# Editing a nanobody against a bacterial cupin domain

The starting design is a 118-residue nanobody set against a cupin type-2 domain-containing protein from a Deltaproteobacteria bacterium. All structures and binding outcomes here are computer predictions, not measurements.

Target sequence: MQSWIKWDQIEWEIVNENISRKVVIREKIMMVMYKFKPNVVWPEEKHEAEQGGYIIDGKIILRLPDEKKEVLLSKGDGYLIGSNMSHSWETLDEDVIFIDIFSPPRKELIKNKFAPYAKNRS

Starting nanobody: QVQLVESGGGLVQAGGSLRLSCAASGSIDIIFEMGWYRQAPGKQRDFLAVIDIVGDPTYADSVKGRFTISRDNAKNTAYLQMNSLKVEDTAVYYCAADIDLSTDELYWGQGTQVTVSS

Structure prediction before any mutation:
Amino acid sequence: MQSWIKWDQIEWEIVNENISRKVVIREKIMMVMYKFKPNVVWPEEKHEAEQGGYIIDGKIILRLPDEKKEVLLSKGDGYLIGSNMSHSWETLDEDVIFIDIFSPPRKELIKNKFAPYAKNRS
Amino acid sequence: QVQLVESGGGLVQAGGSLRLSCAASGSIDIIFEMGWYRQAPGKQRDFLAVIDIVGDPTYADSVKGRFTISRDNAKNTAYLQMNSLKVEDTAVYYCAADIDLSTDELYWGQGTQVTVSS
């Protein structure tokens, strides 16, 4: 198992018509590279995993309802969102590429391919 | 090219135990999940167990408590420990792996025969 990532050698997974991603996972850390099209809203969510991130290209709005904050992030900016802190995302008029880092890994981001009836993964 | 090879099958008496292995080889970056299915003659292939990269397993109700799945990420290998075997466990056992999230496809092994005699 390699300790490095060559992102350009990983194929994009289509999440929907506006969002693609690449997932890398270990026992305690998950890294996800996202590509968002313009004018995309990722609705408010929260999760146990802490979430760090870094904007590689483009600009994105991060909204933090619990802190009553809205912040425009651009290339070179990052974030660190605590466990169970609500957050949402919105792109403007350009494509955005960014990396999310989760600890512990968010298993719900991996599609269930093994059984139509395997409902309980944890 | 990725290849999955099952081993550890054979003949065992009812009540006995077997441990199956599935070794993955080839150009593999990450194996997100590994799992086991079985198929008895004339039947559909049935899901048995799957284990994710962090070691969390999921089991079919029919084998809970008797079968245990595990994996060794350094060896790209999954194991199926089968205890308290019954005649109805007789089947070809197949390994499967999720290696490419960009598709809905699983990679499959060729299978190993398990025969449980009374």
């Amino acid at each position: 198992m390699q300790s490095w990532i060559k992102w350009d050698q990983i194929e994009w997974e289509i999440v929907n018509e506006n969002i693609s991603r690449k997932v890398v996972i270990r026992e305690k850390i998950m890294m996800v590279m996202y590509k968002f099209k313009p004018n995309v809203v990722w609705p408010e969510e929260k999760h146990e995993a802490e979430q760090g991130g870094y904007i590689i290209d483009g600009k994105i709005i991060l909204r933090l309802p619990d802190e009553k904050k809205e912040v425009l992030l651009s290339k070179g900016d990052g974030y660190l969102i605590g466990s169970n802190m609500s957050h949402s995302w919105e792109t403007l008029d350009e494509d955005v590429i960014f990396i999310d880092i989760f600890s512990p890994p968010r298993k719900e981001l991996i599609k269930n391919k093994f059984a139509p009836y395997a409902k309980n993964r944890s | 090219q990725v290849q999955l090879v099952e081993s550890g099958g054979g003949l065992v008496q009812a009540g006995g135990s077997l441990r199956l292995s599935c070794a993955a080889s080839g150009s593999i970056d990450i194996i997100f999940e590994m799992g086991w299915y079985r198929q008895a003659p004339g039947k559909q292939r049935d899901f048995l167990a799957v284990i994710d990269i962090v070691g969390d397993p999921t089991y079919a109700d029919s084998v809970k408590g008797r079968f245990t799945i595990s994996r060794d990420n350094a060896k790209n290998t999954a194991y199926l420990q089968m205890n308290s075997l019954k005649v109805e466990d007789t089947a070809v056992y197949y390994c499967a792996a999720d290696i490419d999230l960009s598709t809905d496809e699983l990679y499959w092994g060729q299978g190993t025969q398990v025969t449980v005699s009374s």

Residues are numbered sequentially along each chain, without an antibody numbering scheme. The binder's CDR1 loop lies against a target strand comprising Val23, Val24 and Ile25. In CDR2, Asp52 and Asp56 form salt bridges with Lys107, on a target helix. CDR3 gathers around Lys113 in a target loop, while the neighbouring Phe114 nestles among the binder's Glu33, Tyr37, Phe47, Val50, Ala96 and Leu106.

Trial 1. Once Asp56 to Tyr and Asp98 to Thr are made, the binder is predicted to grip far more loosely than the starting design. Asp56 in CDR2 originally pairs with the target's Lys107, and Asp98 in CDR3 with Lys113. Neutral replacements cannot make those salt bridges, but the variant has no reliable placement and neither edit can be singled out.

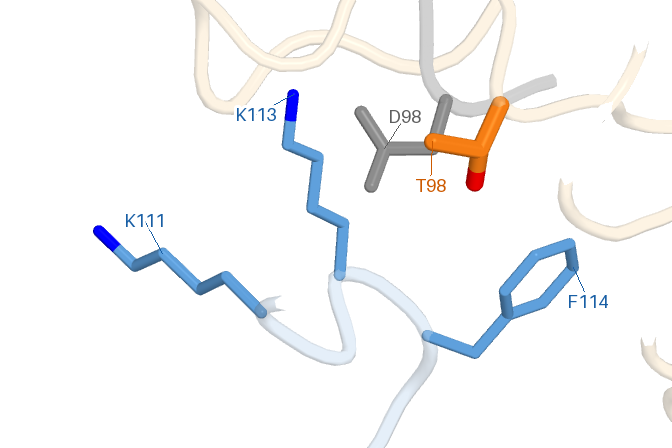
Asp98 to Thr near the target's Lys111, Lys113 and Phe114, with the old side chain gray, the new one orange and target residues blue. In every panel, a dashed line is a polar contact in that particular model; only those that persist from model to model count as bonds in the text.

Trial 2. The predicted outcome for Asp29 to Phe, compared with the starting design, is a gain. In CDR1, the aspartate only grazes the target's Gln2, whereas the ring rests against Gln2, Ile5, Ile10 and Val24. Covering this largely hydrophobic patch probably explains the benefit. The binder's Tyr37 also gains a hydrogen bond to the target's Ala115 backbone. This becomes the best design so far.

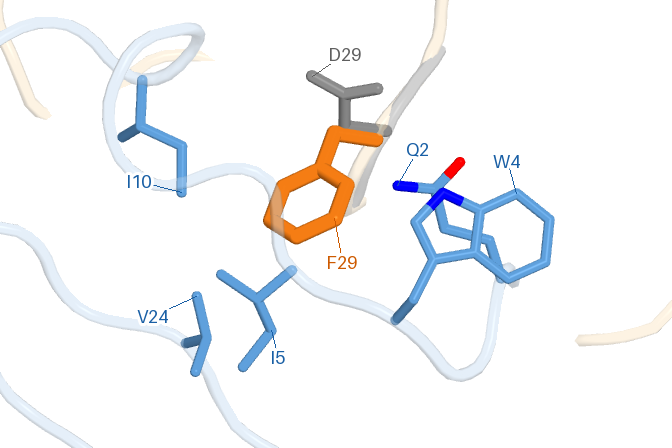
Asp29 to Phe among the target's Gln2, Trp4, Ile5, Ile10 and Val24.

Trial 3. According to the model, Val54 to Trp with Asp104 to Gln likely diminishes binding. At position 54 in CDR2, tryptophan keeps valine's contacts with the target's Glu27 and Lys107, adds Ile25 and Pro105, and hydrogen-bonds to the Glu27 backbone. In CDR3, Gln104 still touches the target's Lys111 but loses aspartate's salt bridge. Either edit could be responsible, and both are dropped.

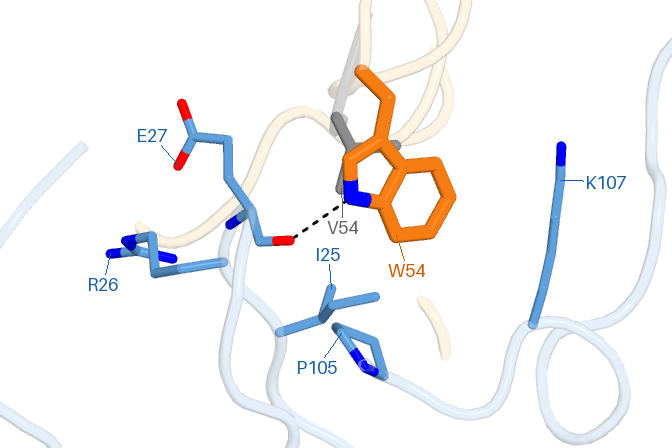
Val54 to Trp beside the target's Ile25, Arg26, Glu27, Pro105 and Lys107.

Trial 4. Against this target, Phe32 to Val makes for a worse predicted binder. The CDR1 phenylalanine spans the target's Ile25 and Ile110, while valine reaches only Ile110. It seems too small to bridge these hydrophobic side chains, and Phe32 stays.

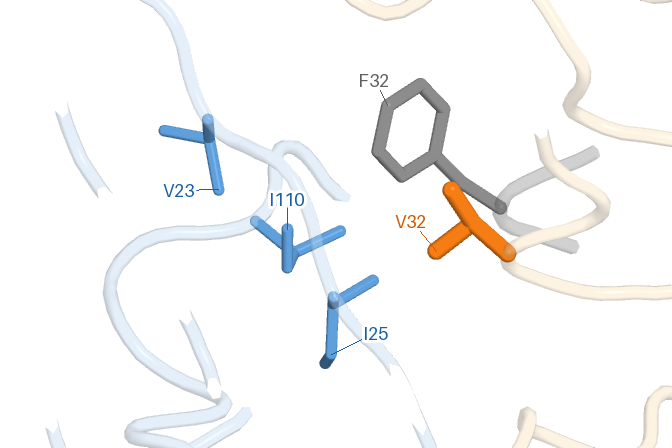
Phe32 to Val near the target's Val23, Ile25 and Ile110.

Trial 5. With Thr58 to Asp and Glu105 to Asp, the binder is expected to hold about as tightly as the best design so far. In CDR2, Thr58 brushes the target's Tyr117 and Asn120, whereas Asp58 meets Lys119 and hydrogen-bonds to its backbone. Position 105 in CDR3 bonds to the target's Lys113 through its own backbone, which either side chain allows. Neither edit is kept.

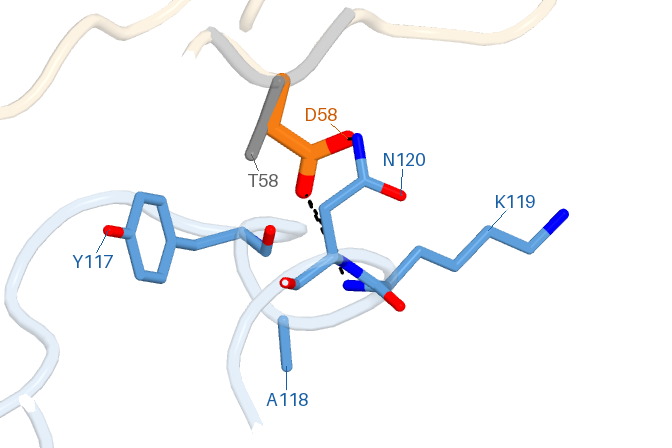
Thr58 to Asp beside the target's Tyr117, Ala118, Lys119 and Asn120.

Trial 6. For Ile30 to Phe with Ala96 to Phe, the computed result is a loss. Phe30 in CDR1 adds the target's Ile25 to the existing Val24 contact. Position 96 in CDR3 still touches the target's Phe114, but the binder's Tyr37 loses its hydrogen bond to Ala115. A ring may crowd the space around Phe114, though the edits are not separated. Both are set aside.

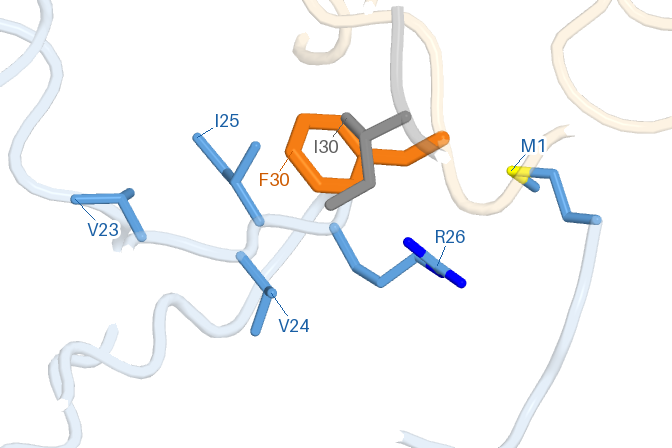
Ile30 to Phe near the target's Met1, Val23, Val24, Ile25 and Arg26.

Trial 7. The model suggests that Phe32 to Arg with Leu106 to Phe greatly diminishes binding. Arginine brings charge to a position between the target's Ile25 and Ile110, while phenylalanine enlarges a CDR3 residue that lies against Lys113 and Phe114. Either could disturb the fit, but no trustworthy complex emerges to show how, and the pair is dropped.

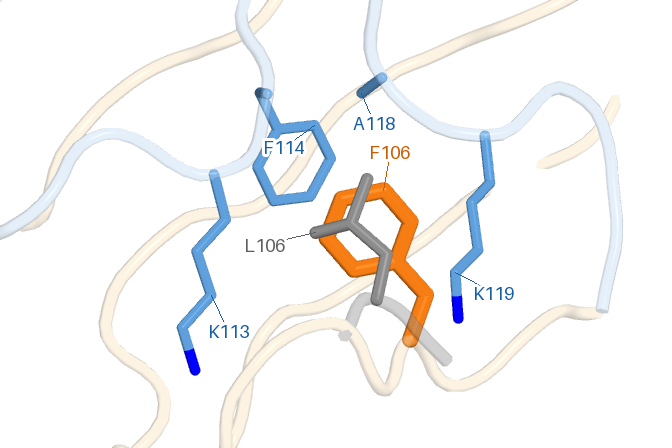
Leu106 to Phe near the target's Lys113, Phe114, Ala118 and Lys119.

Trial 8. Phe32 to Lys with Ala96 to Trp makes for a far worse binder in the prediction. Charge again replaces the ring between the target's isoleucines, and a very large side chain replaces the methyl group beside its Phe114. Both are plausible liabilities, although the variant's position is too uncertain to read contacts from. Neither carries forward.

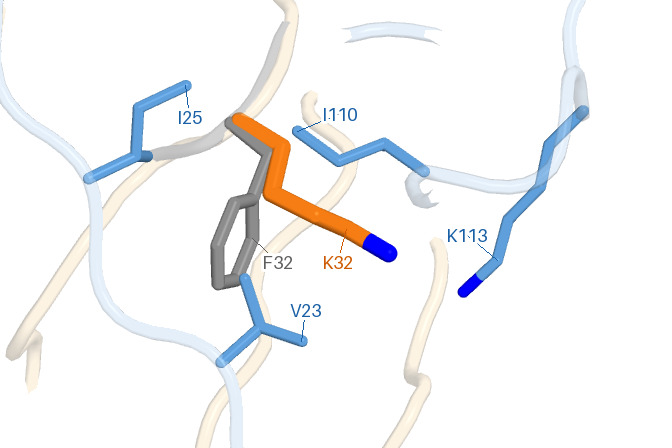
Phe32 to Lys, laid onto the earlier design's pose, with the target's Val23, Ile25, Ile110 and Lys113.

Trial 9. After Phe32 to Ile, the modelled grip is looser than that of the best design so far. Isoleucine only skims the target's Ile25 and Ile110, and, as with valine, the binder's Glu105 loses its backbone bond to Lys113. Hydrophobicity alone appears insufficient here without the ring's reach, so Phe32 remains.

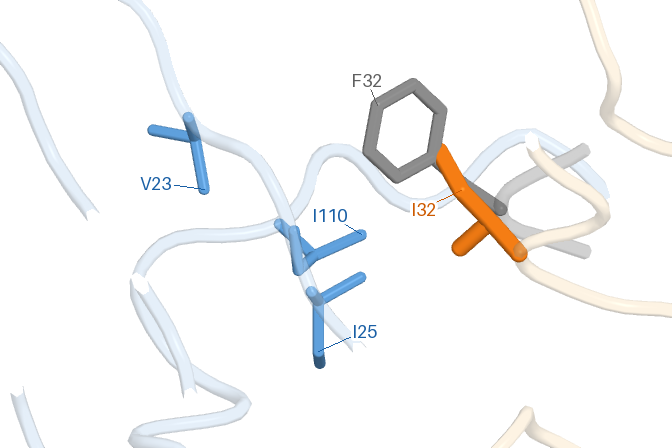
Phe32 to Ile near the target's Val23, Ile25 and Ile110.

Trial 10. The predicted outcome for Ser102 to Asn is a wash. Both small polar residues in CDR3 lie against the target's Glu11, so the swap probably changes little chemically. Serine is retained.

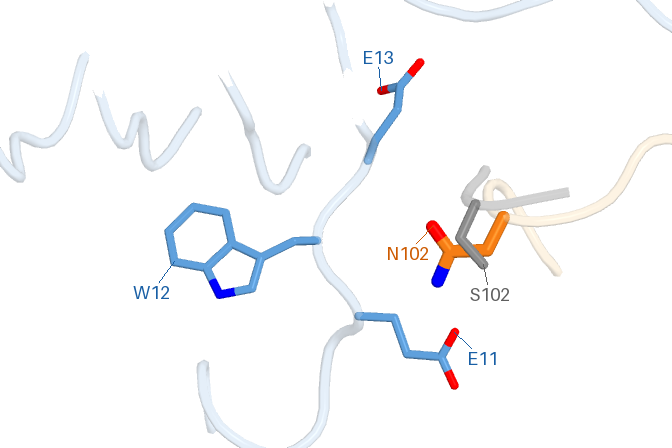
Ser102 to Asn beside the target's Glu11, Trp12 and Glu13.

Trial 11. By the model's account, Leu101 to Phe likely weakens binding. The CDR3 leucine touches the target's Val23. The ring also reaches Glu13, Leu109, Ile110 and Lys111, and the residue's backbone bonds to Lys111. However, the binder's Phe32 loses Ile110, so the new ring may be competing with an existing contact. Leucine stays.

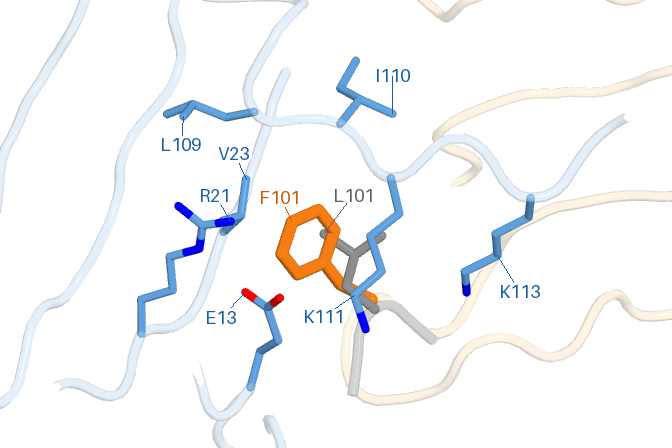
Leu101 to Phe among the target's Glu13, Arg21, Val23, Leu109, Ile110, Lys111 and Lys113.

Trial 12. Gly35 to Ser with Asp52 to Glu yields a far worse predicted binder. Gly35 in CDR1 lies at the edge of the target's Phe114, where even a small side chain might intrude. Glutamate keeps the charge that pairs Asp52 with the target's Lys107, but extends it farther. With no dependable placement, the cause stays open, and both edits are discarded.

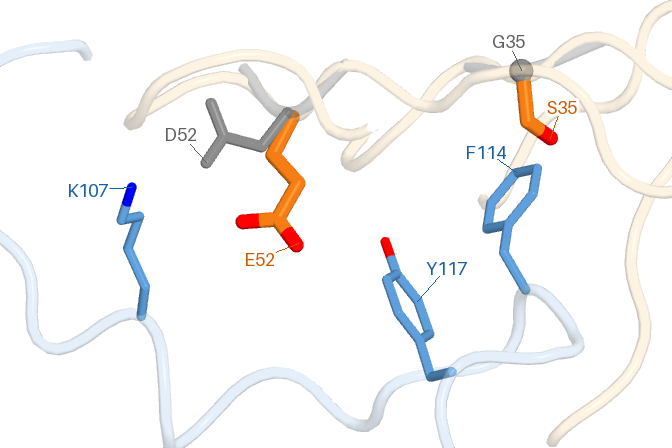
Gly35 to Ser and Asp52 to Glu, laid onto the earlier design's pose, with the target's Lys107, Phe114 and Tyr117.

Trial 13. Once Glu33 to Tyr and Asp100 to Pro are made, the expected grip is far looser than that of the best design so far. Tyr33 in CDR1 adds the target's Ile110 and Asn112 to its Phe114 contact. Pro100 loses aspartate's backbone hydrogen bond to the target's Lys113 and merely brushes Ile10, while the binder's Leu101 and Ser102 lose Val23 and Glu11. Proline's rigid backbone may reshape CDR3, though tyrosine could contribute. Neither is kept.

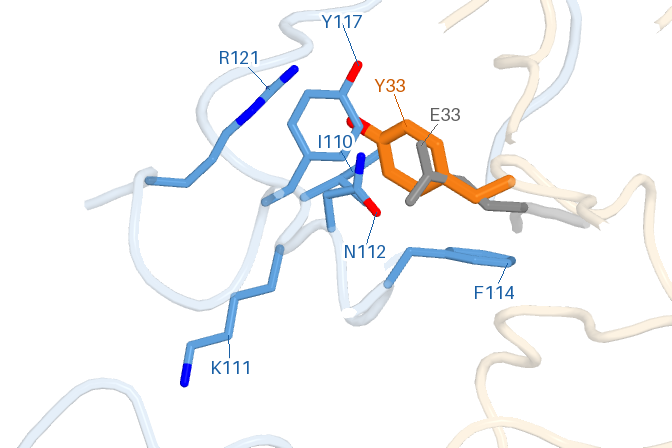
Glu33 to Tyr near the target's Ile110, Lys111, Asn112, Phe114, Tyr117 and Arg121.

Trial 14. For Asp52 to Ala, the computed outcome is essentially a draw. Alanine hardly reaches the target's Lys107, and the salt bridges from both Asp52 and Asp56 disappear. These pairings therefore seem dispensable, perhaps because water solvates the charges nearly as well. The edit is not adopted.

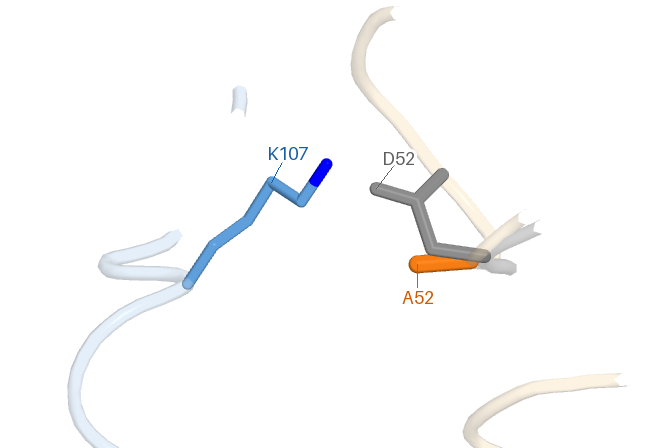
Asp52 to Ala beside the target's Lys107.

Trial 15. The model indicates that Ala96 to Lys with Leu106 to Ser sharply reduces binding. Both original CDR3 residues lie against the target's Phe114, and Leu106 also meets Lys113. Charged and polar replacements would plausibly spoil this hydrophobic lining, but no convincing complex is available to confirm it. Both are dropped.

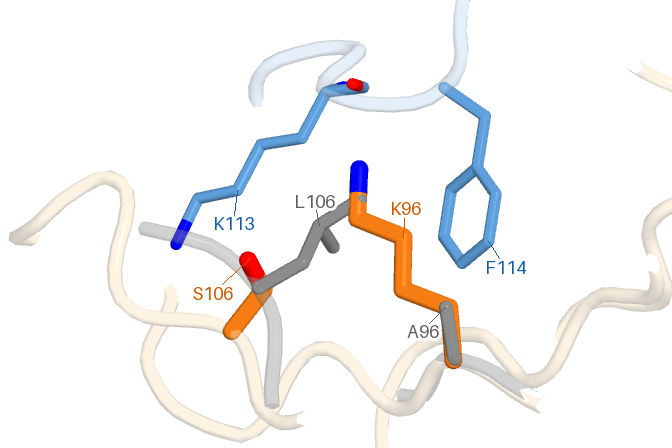
Ala96 to Lys and Leu106 to Ser, laid onto the earlier design's pose, with the target's Lys113 and Phe114.

Trial 16. Thr103 to Asp makes for a worse binder in the model. This CDR3 residue keeps its backbone hydrogen bond to the target's Lys113 and adds a salt bridge to it. The contacts do not explain the loss, and threonine stays.

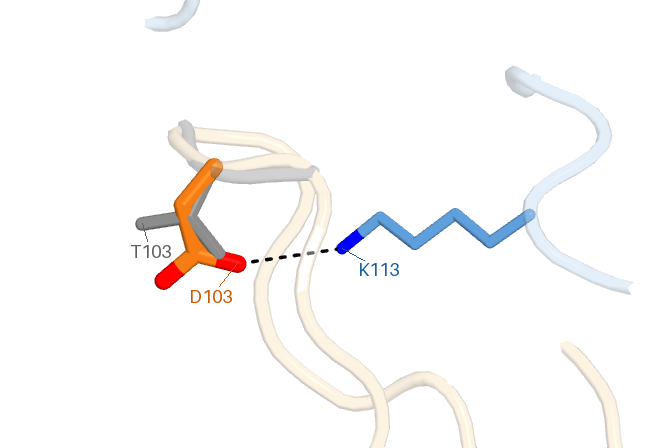
Thr103 to Asp beside the target's Lys113.

Trial 17. With Ile30 to Ser and Glu33 to Gln, the binder is predicted to grip far more tightly than the best design so far. Ser30 keeps the target's Val24 contact and hydrogen-bonds to the Ile25 backbone. Gln33 keeps Phe114, adds Ile110 and bonds to the Lys111 backbone, plausibly because its amide can donate a hydrogen bond where a carboxylate cannot. The binder's Ile28 and Ile31 gain backbone-to-backbone bonds with the target's Gln2 and Ile25, while Phe32 leaves both isoleucines. CDR1 appears to settle differently, and the credit belongs to the pair, which is kept.

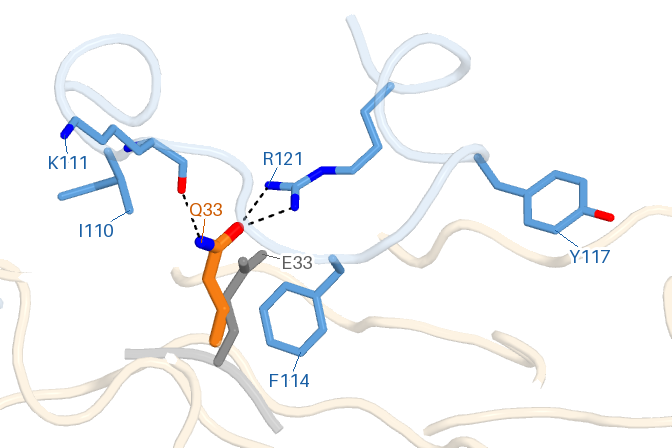
Glu33 to Gln near the target's Ile110, Lys111, Phe114, Tyr117 and Arg121.

The best design overall carries Asp29 to Phe, Ile30 to Ser and Glu33 to Gln, all in CDR1. Its interface is modelled with confidence, and it is predicted to bind far better than the starting design.

Final nanobody: QVQLVESGGGLVQAGGSLRLSCAASGSIFSIFQMGWYRQAPGKQRDFLAVIDIVGDPTYADSVKGRFTISRDNAKNTAYLQMNSLKVEDTAVYYCAADIDLSTDELYWGQGTQVTVSS

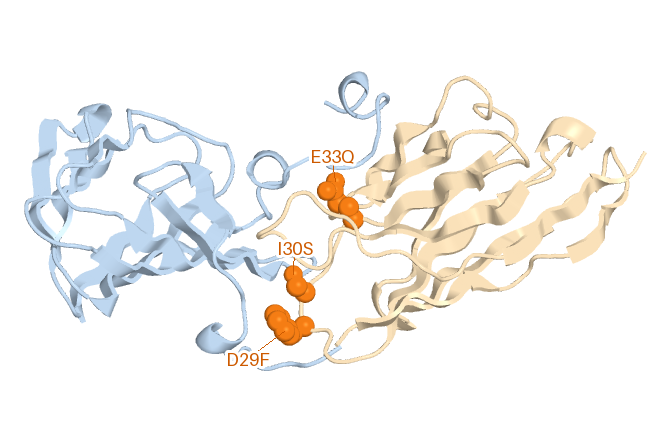
The final complex, with the target pale blue, the binder pale orange and the side chains that differ from the start shown as orange spheres.

For this target, the predictions favor an aromatic ring at binder position 29, covering the target's Ile10 and Val24. They also favor Ser30 and Gln33 together, neutral polar side chains that bond to the target's backbone at Ile25 and Lys111. Phenylalanine is preferred to valine or isoleucine at binder position 32, although that comparison precedes the final CDR1 arrangement.

The target's Phe114 appears best served by a snug, largely hydrophobic lining of Tyr37, Phe47, Val50 and Leu106, with Gly35 and Ala96 left small. Its Lys113 is held by CDR3 backbone bonds at positions 100, 103 and 105. Bulk or charge at 96, positive charge at 32 and proline at 100 look best avoided, though each is tested only alongside another edit. The predictions also disfavor a ring at 101 and aspartate at 103, and depend little on the salt bridges to Lys107, so an added contact or charge pair is not enough to expect better binding.